The target is a DUF7718 domain-containing protein from Halobacteria, and the sequence used here may represent a single domain of it. The site comprises a strand near its N-terminus, rich in acidic and aromatic residues, and the adjacent surface.

Target sequence: MTGAGDDVQYFDWVEYPHARVRVEIDKSEGRVTRFVVQLERLVNNEWSEVVRFDHEPKNPNGHDITEEGLHMDVYRESKKARVKDDFPPVPLSDAPRYCITYIRKNADQLLRRFEQWHDLNDPTTR

Starting minibinder, 71 residues: SEREVKALIKRVFELADAGNRQGATEDEMRALVADELRQLAALGVDAIVKSVPWPSGLVHNFYIRRRRPAQ

The predicted pose of the binder on its target:
Amino acid sequence: MTGAGDDVQYFDWVEYPHARVRVEIDKSEGRVTRFVVQLERLVNNEWSEVVRFDHEPKNPNGHDITEEGLHMDVYRESKKARVKDDFPPVPLSDAPRYCITYIRKNADQLLRRFEQWHDLNDPTTR
Amino acid sequence: SEREVKALIKRVFELADAGNRQGATEDEMRALVADELRQLAALGVDAIVKSVPWPSGLVHNFYIRRRRPAQ
């Protein structure tokens, strides 16, 4: 049995048309139960993960930030290459906003590093 | 079904990307996804378009909300 759900999903542009943030927030009984906040970059006409924050306690491959704290998965070549976990404590209710803000504040660094790793700095590759 | 909802949402975002790349107005964007939004609404899923300015012109984003009753 699950409580009443209220789920939201959207993208916002970080650097149009090649970089966006994906946001998914699930709520049950007014409380956040799951979220994904993921910076994505267009690579060869497909959206690739750059960094991902998540709270997905029911997913074996996901994080549970109430146990582990906030984790940022860093992707390289479509694989989780490392995890940044030195974030301050963030209540689950505030975590999606915190993650969105973090990505927006650090977008240039995160995207430029990803682009260097994938040789996307050539103007002809767009 | 959950599969049907996910497929429609994915299609809305794909159509939105195409419309933005072609410089669609808000009205043209709504027309592009009208059928999908109607089907989503019938399944209890709402979508709102928001248009924001970028150097390239207006860019339209869709915000999808789904309410599910307690089970």

All structures and binding effects described here, however plausible, are predictions rather than measurements.

In the starting model, the binder's second strand pairs with the target through backbone hydrogen bonds from Ile64, Arg66 and Arg68 to target Gln9, Asp7 and Gly5, respectively. The binder's first helix and loop residue Trp54 add side-chain packing. Each variant is made from the parent sequence, the best design up to that point, and is compared with it.

The first variant combines Arg67Ile and Arg68Tyr in the second strand, and weaker binding is computed. Position 67 remains peripheral. Tyr68 keeps the backbone bond to target Gly5 but replaces a salt bridge to target Asp7 with packing and a hydrogen bond. Removing positive charge beside an acidic strand may outweigh the contacts that binder Asp17 gains with target Arg20 and Trp47. The parent sequence is retained.

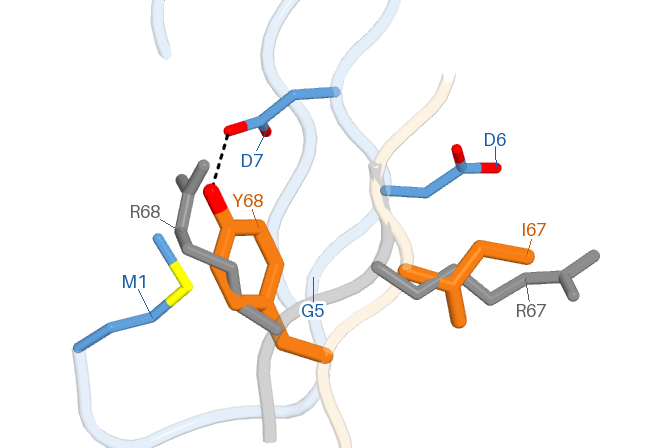
Arg68Tyr and Arg67Ile near target Gly5, Asp6 and Asp7, with old side chains in gray, new ones in orange and target residues in blue. Dashes in these pictures mark polar contacts in a single prediction; only those that persist from model to model count as bonds in the text.

With Asn61Ala and Pro69Lys present, the binder's hold is predicted to loosen greatly. In the parent sequence, strand residue Asn61 hydrogen-bonds to target Asp12 and Trp13, while loop residue Pro69 only grazes target Ala4. Losing the amide is a plausible cause, but the variant cannot be placed reliably on the target, and it is discarded.

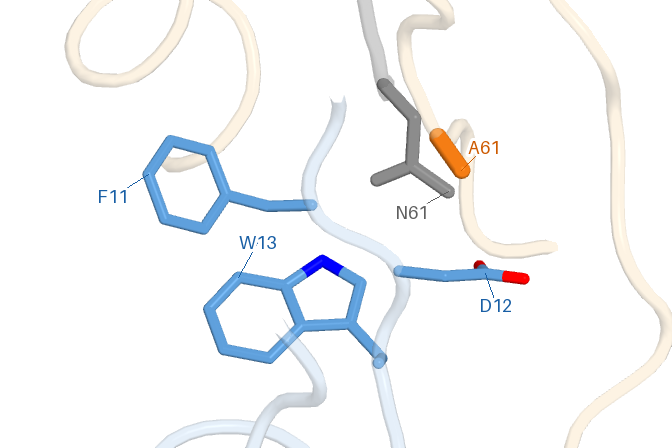
Asn61Ala with target Phe11, Asp12 and Trp13.

A variant carrying Asp17Ala and Ile64Thr is modelled to bind far more weakly than the parent sequence. Helix position 17 loses its faint contact with target Trp13, and Thr64 trades packing against target Gln9 for a further hydrogen bond to its backbone. Binder Asn20 also releases target Tyr16, and Asn61 releases target Asp12. These scattered losses may add up, and neither mutation is kept.

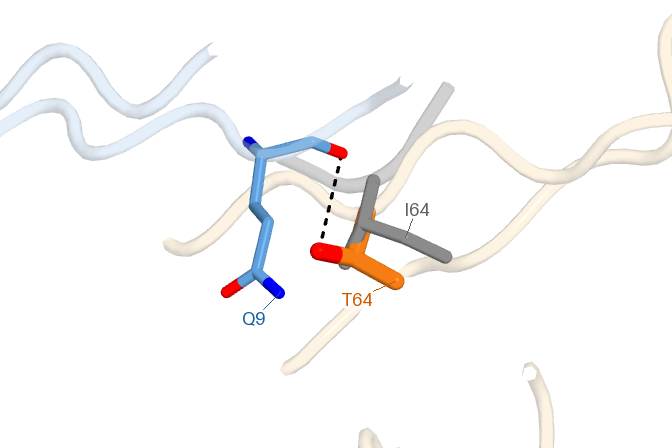
Ile64Thr beside target Gln9.

For Asp17Glu with Ile48Thr, the computed result is tighter binding. Where aspartate only brushed target Trp13, glutamate, one methylene longer, forms a salt bridge with target Arg20 and a hydrogen bond with target Trp47. Position 48, in the first strand, lies off the interface, so Glu17 is the likelier contributor, although it is not tested alone. Despite lost hydrogen bonds to target Tyr16 and Asp12, this variant becomes the parent sequence.

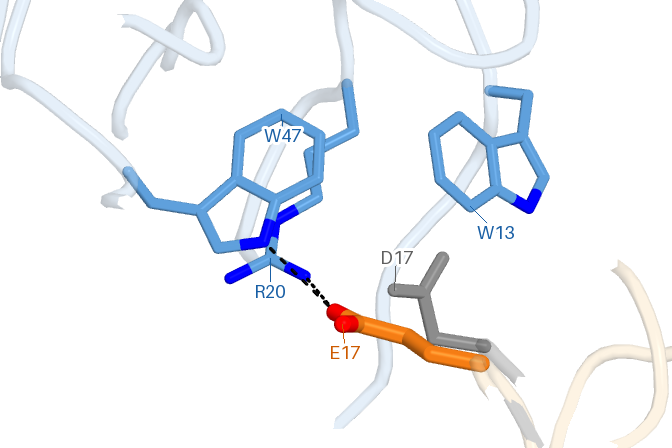
Asp17Glu with target Trp13, Arg20 and Trp47.

When Glu17Trp and Arg65Thr are introduced, the hold is expected to weaken sharply. Trp17 lies against target Trp13, Leu42 and Trp47 but gives up the glutamate's polar bonds. On the second strand, Thr65 loses the arginine's salt bridge to target Asp6 and most of its contact with target Val8. Added hydrophobic surface apparently fails to replace the charge pairs, and the parent sequence stands.

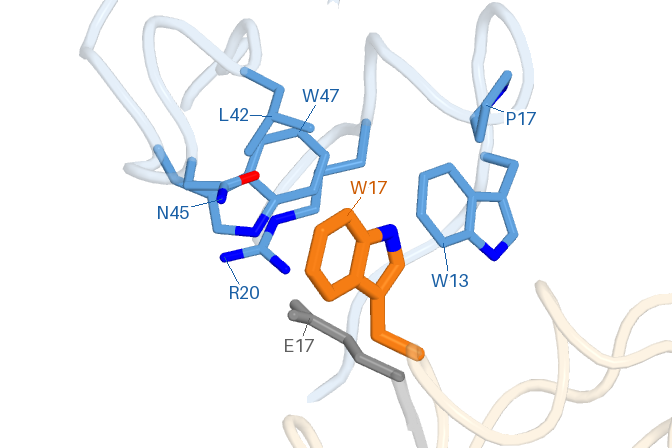
Glu17Trp among target Trp13, Arg20, Leu42 and Trp47.

The binder with Ile9Leu and Phe62Ile is predicted to bind much more weakly than the parent sequence. On the helix, leucine no longer rests against target Gln9. Strand position 62 only skims target Gln9, Tyr10 and Phe11 with either side chain. Such small contact changes do not explain so large a decline. Both mutations are dropped.

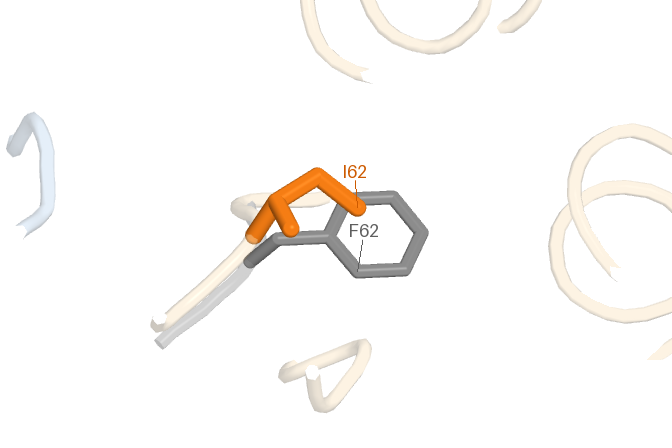
Phe62Ile, with no target residue near enough to be drawn.

Calculation for Phe13Trp with Arg65Asn gives far weaker binding. Helix residue Trp13 keeps contact with target Phe11 and adds Gln9, but binder Glu17 loses target Arg20 and Trp47, perhaps because the larger ring shifts the helix. Asn65, like threonine earlier, cannot form the salt bridge to target Asp6. Either change could be responsible, and neither is carried forward.

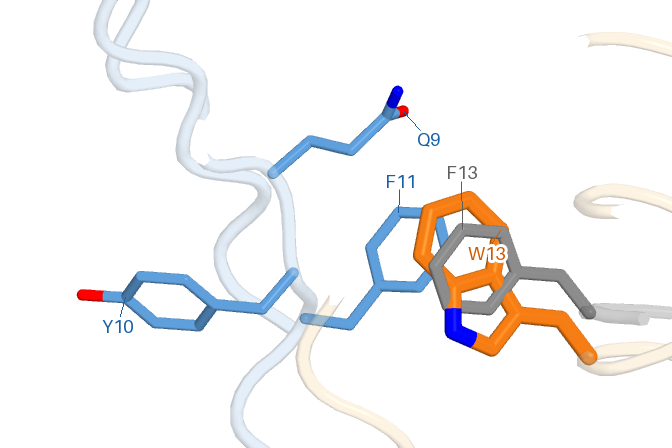
Phe13Trp beside target Gln9, Tyr10 and Phe11.

Provided Ile9Thr and Pro53Gly are both present, the predicted hold tightens. The smaller Thr9 makes only light contact with target Gln9, and binder Ile64 also stops packing there, while binder Phe13 gains contact with target Tyr10. Position 53, in the first strand, has no stable contact before or after. The pair may let the binder settle differently, though the contacts give no clear explanation. This variant becomes the parent sequence.

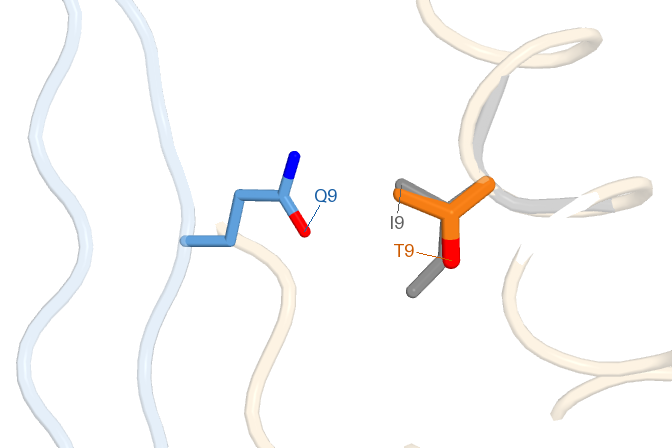
Ile9Thr beside target Gln9.

Evaluated together, Glu17Gln and Tyr63Phe give a binder computed to bind far more weakly. Neutral Gln17 loses the hydrogen bond and packing that glutamate makes with target Trp47. On the second strand, Phe63 still lies against target Tyr10 and adds Val8, but lacks the hydroxyl that bonds to target Asp12. Both mutations roughly preserve shape, which suggests that the polar groups matter at one or both positions. The parent sequence is unchanged.

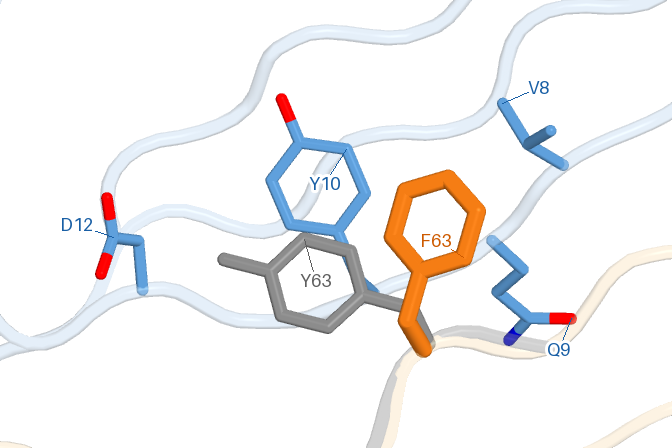
Tyr63Phe with target Val8, Tyr10 and Asp12.

For Phe13Glu with Gln71His, much weaker binding is computed. Glu13 gains a salt bridge to target Arg22, but of the Gln9, Tyr10 and Phe11 surface covered by the ring it retains only Phe11. Binder Tyr63 also loses its bond to target Asp12. Terminal His71 preserves the backbone bond to target Thr2, making position 13 the more probable cause. The variant is set aside.

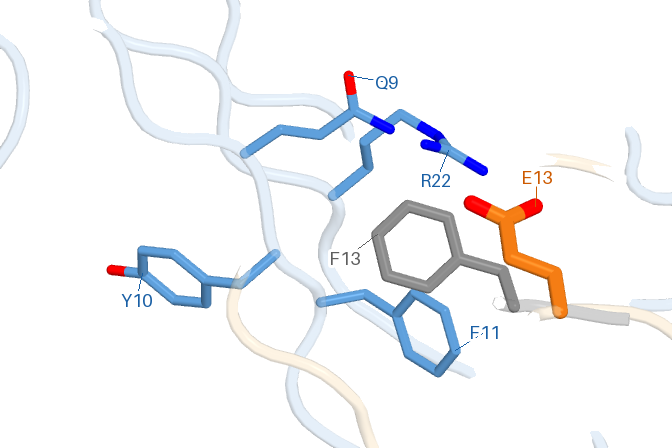
Phe13Glu with target Gln9, Tyr10, Phe11 and Arg22.

With Phe13Met and Phe62Tyr in place, the modelled hold loosens markedly. Met13 scarcely reaches target Gln9, and Tyr62 now packs against the patch that Phe13 covered. Binder Glu17, Trp54 and Tyr63 each lose an interaction, with target Trp47, Glu15 and Asp12 respectively, despite some new packing elsewhere. A ring supplied from the strand seems not to substitute for one on the helix, and the parent sequence is retained.

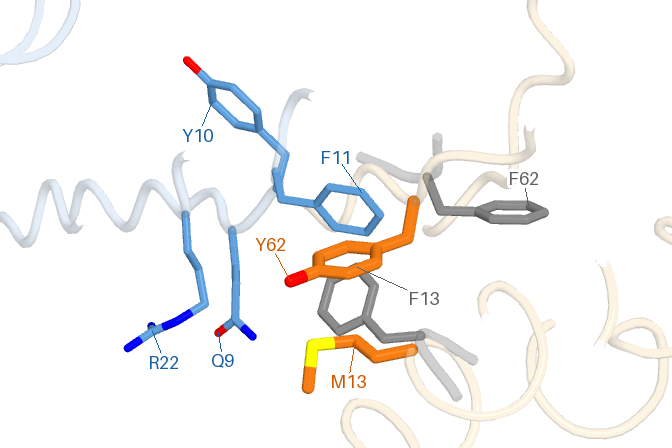
Phe62Tyr and Phe13Met near target Gln9, Tyr10 and Phe11.

The variant bearing Glu4Arg and Val49Met is predicted to bind more strongly than the parent sequence. Neither helix position 4 nor first-strand position 49 contacts the target consistently, and binder Glu17 loses packing against target Trp47, so the contacts do not account for the gain. A more positive charge may suit the acidic site, or methionine may alter the binder's own packing. Both mutations enter the parent sequence.

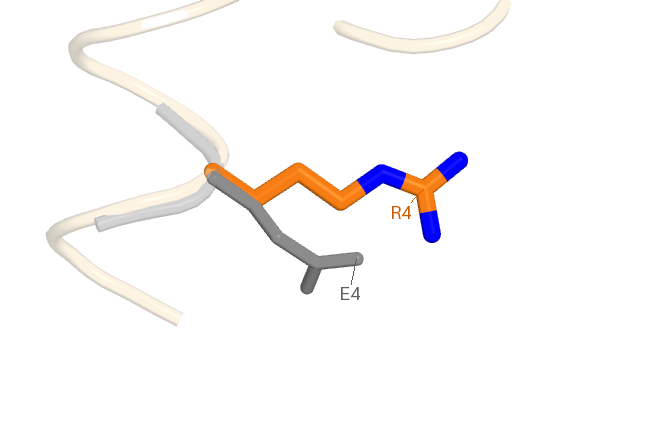
Glu4Arg, with no target residue close enough to appear.

The computed outcome of Glu17Asp with Arg68Pro is far weaker binding. The shorter Asp17 loses the hydrogen bond to target Trp47. Proline has neither a backbone amide hydrogen nor a charge, and position 68 loses both its pairing with target Gly5 and its salt bridge to Asp7, resting against target Asp6 instead. Helix and strand probably both suffer, and the variant is discarded.

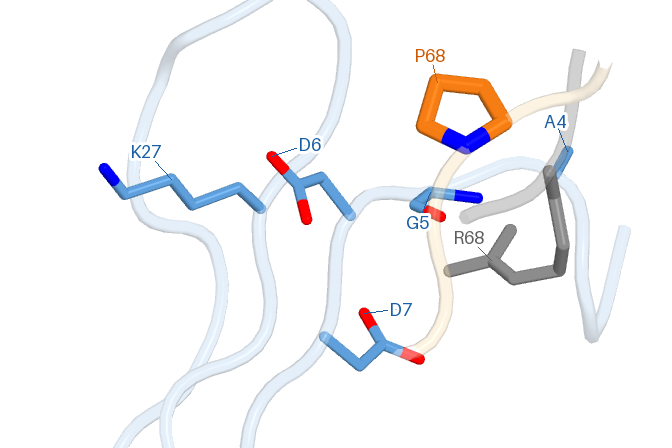
Arg68Pro near target Gly5, Asp6 and Asp7.

Given Phe62Gln and Arg66Asp, the hold is expected to slacken severely. In the parent sequence, Phe62 is marginal to the interface and Arg66 pairs through its backbone with target Asp7. No dependable complex is obtained for the variant, so repulsion from the acidic strand and poorer packing within the binder remain conjectures. Neither mutation is kept.

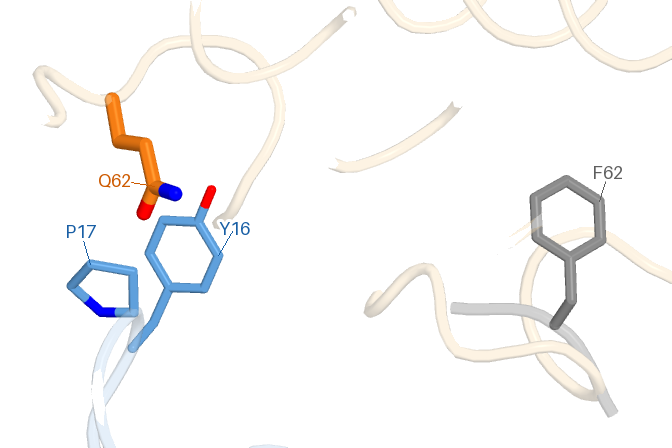
Phe62Gln, with the variant superposed on the parent's pose, shown with target Tyr16 and Pro17.

A binder with Trp54Gln and Asn61Leu is modelled to bind far more weakly than the parent sequence. The loop tryptophan spans target Trp13, Glu15 and Tyr16, whereas glutamine reaches only Tyr16. Leu61 touches target Trp13 but cannot hydrogen-bond to it, and binder Tyr63 loses its bond to target Asp12. Both reduced coverage and lost polar bonds may contribute. The parent sequence stands.

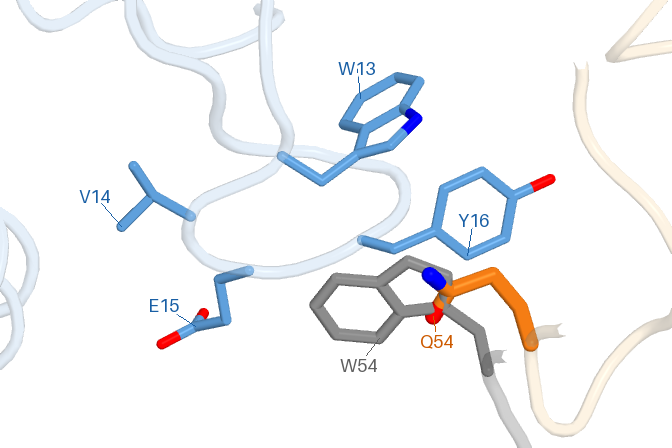
Trp54Gln with target Trp13, Val14, Glu15 and Tyr16.

For Arg65Trp with Arg66Glu, the calculation indicates much weaker binding. The parent's arginines provide a salt bridge to target Asp6, packing against Val8 and backbone pairing with Asp7. The variant's position on the target is too uncertain to assign contacts, but making this segment negative opposite the aspartates is probably unfavorable. It is not carried forward.

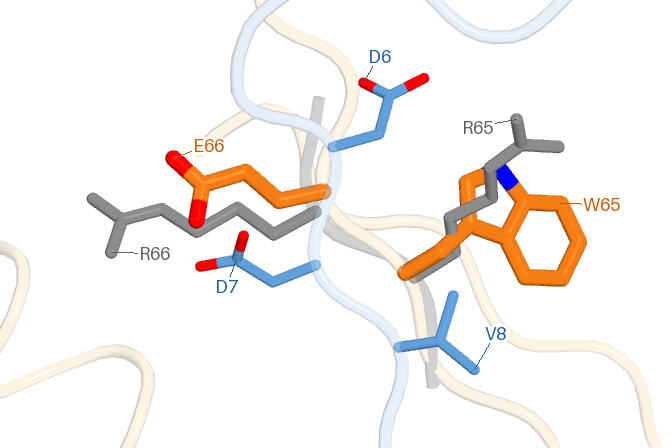
Arg65Trp and Arg66Glu with target Asp6, Asp7 and Val8.

When Trp54Leu accompanies Asn61Leu, the predicted hold loosens greatly. Leu54, like glutamine, retains only target Tyr16, and the hydrogen bonds from binder positions 61 and 63 to target Trp13 and Asp12 again disappear. Hydrophobicity alone does not seem to reproduce the indole's reach, although Asn61Leu is common to both variants and could explain both results. The parent sequence is kept.

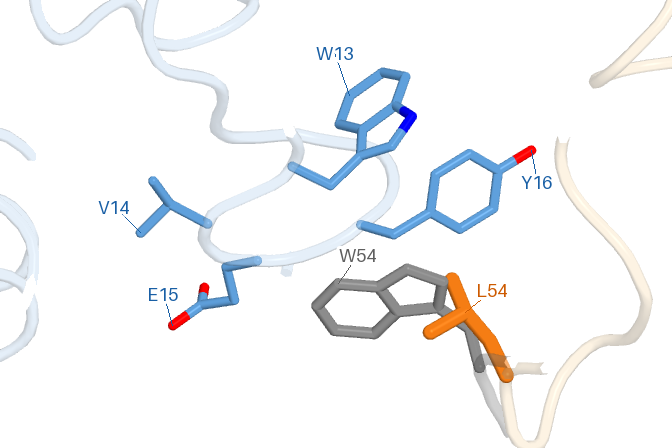
Trp54Leu with target Trp13, Val14, Glu15 and Tyr16.

The best design overall carries Glu4Arg, Ile9Thr, Asp17Glu, Ile48Thr, Val49Met and Pro53Gly. It is predicted to bind far better than the starting design, and its interface is modelled with confidence.

Final sequence: SERRVKALTKRVFELAEAGNRQGATEDEMRALVADELRQLAALGVDATMKSVGWPSGLVHNFYIRRRRPAQ

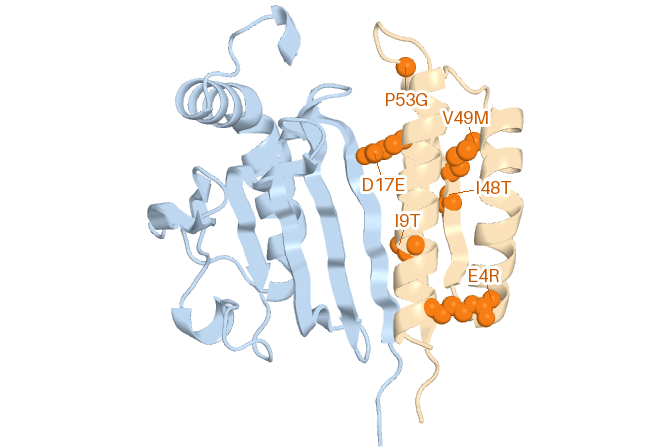
The final complex, with the target in pale blue, the binder in pale orange and side chains that differ from the start as orange spheres.

Because the mutations come in pairs, the preferences of single positions are inferred. The predictions favor a binder strand that pairs through positions 64, 66 and 68 with target Gln9, Asp7 and Gly5, and that is positively charged, with Arg65 and Arg68 meeting target Asp6 and Asp7. They favor aromatic coverage, by binder Phe13 over target Gln9 to Phe11 and by binder Trp54 over target Trp13, Glu15 and Tyr16. They also favor well-placed polar groups: glutamate at 17, long enough to reach target Trp47, asparagine at 61 for target Trp13, and the hydroxyl of Tyr63 for target Asp12.

The predictions disfavor acidic residues or proline in the pairing strand, replacement of Phe13, Trp54 or Phe62, and the exchange of polar bonds for hydrophobic bulk. The computed gains come from variants that leave this framework intact, lengthening the acid at position 17 or altering residues at the margin of the interface and beyond it.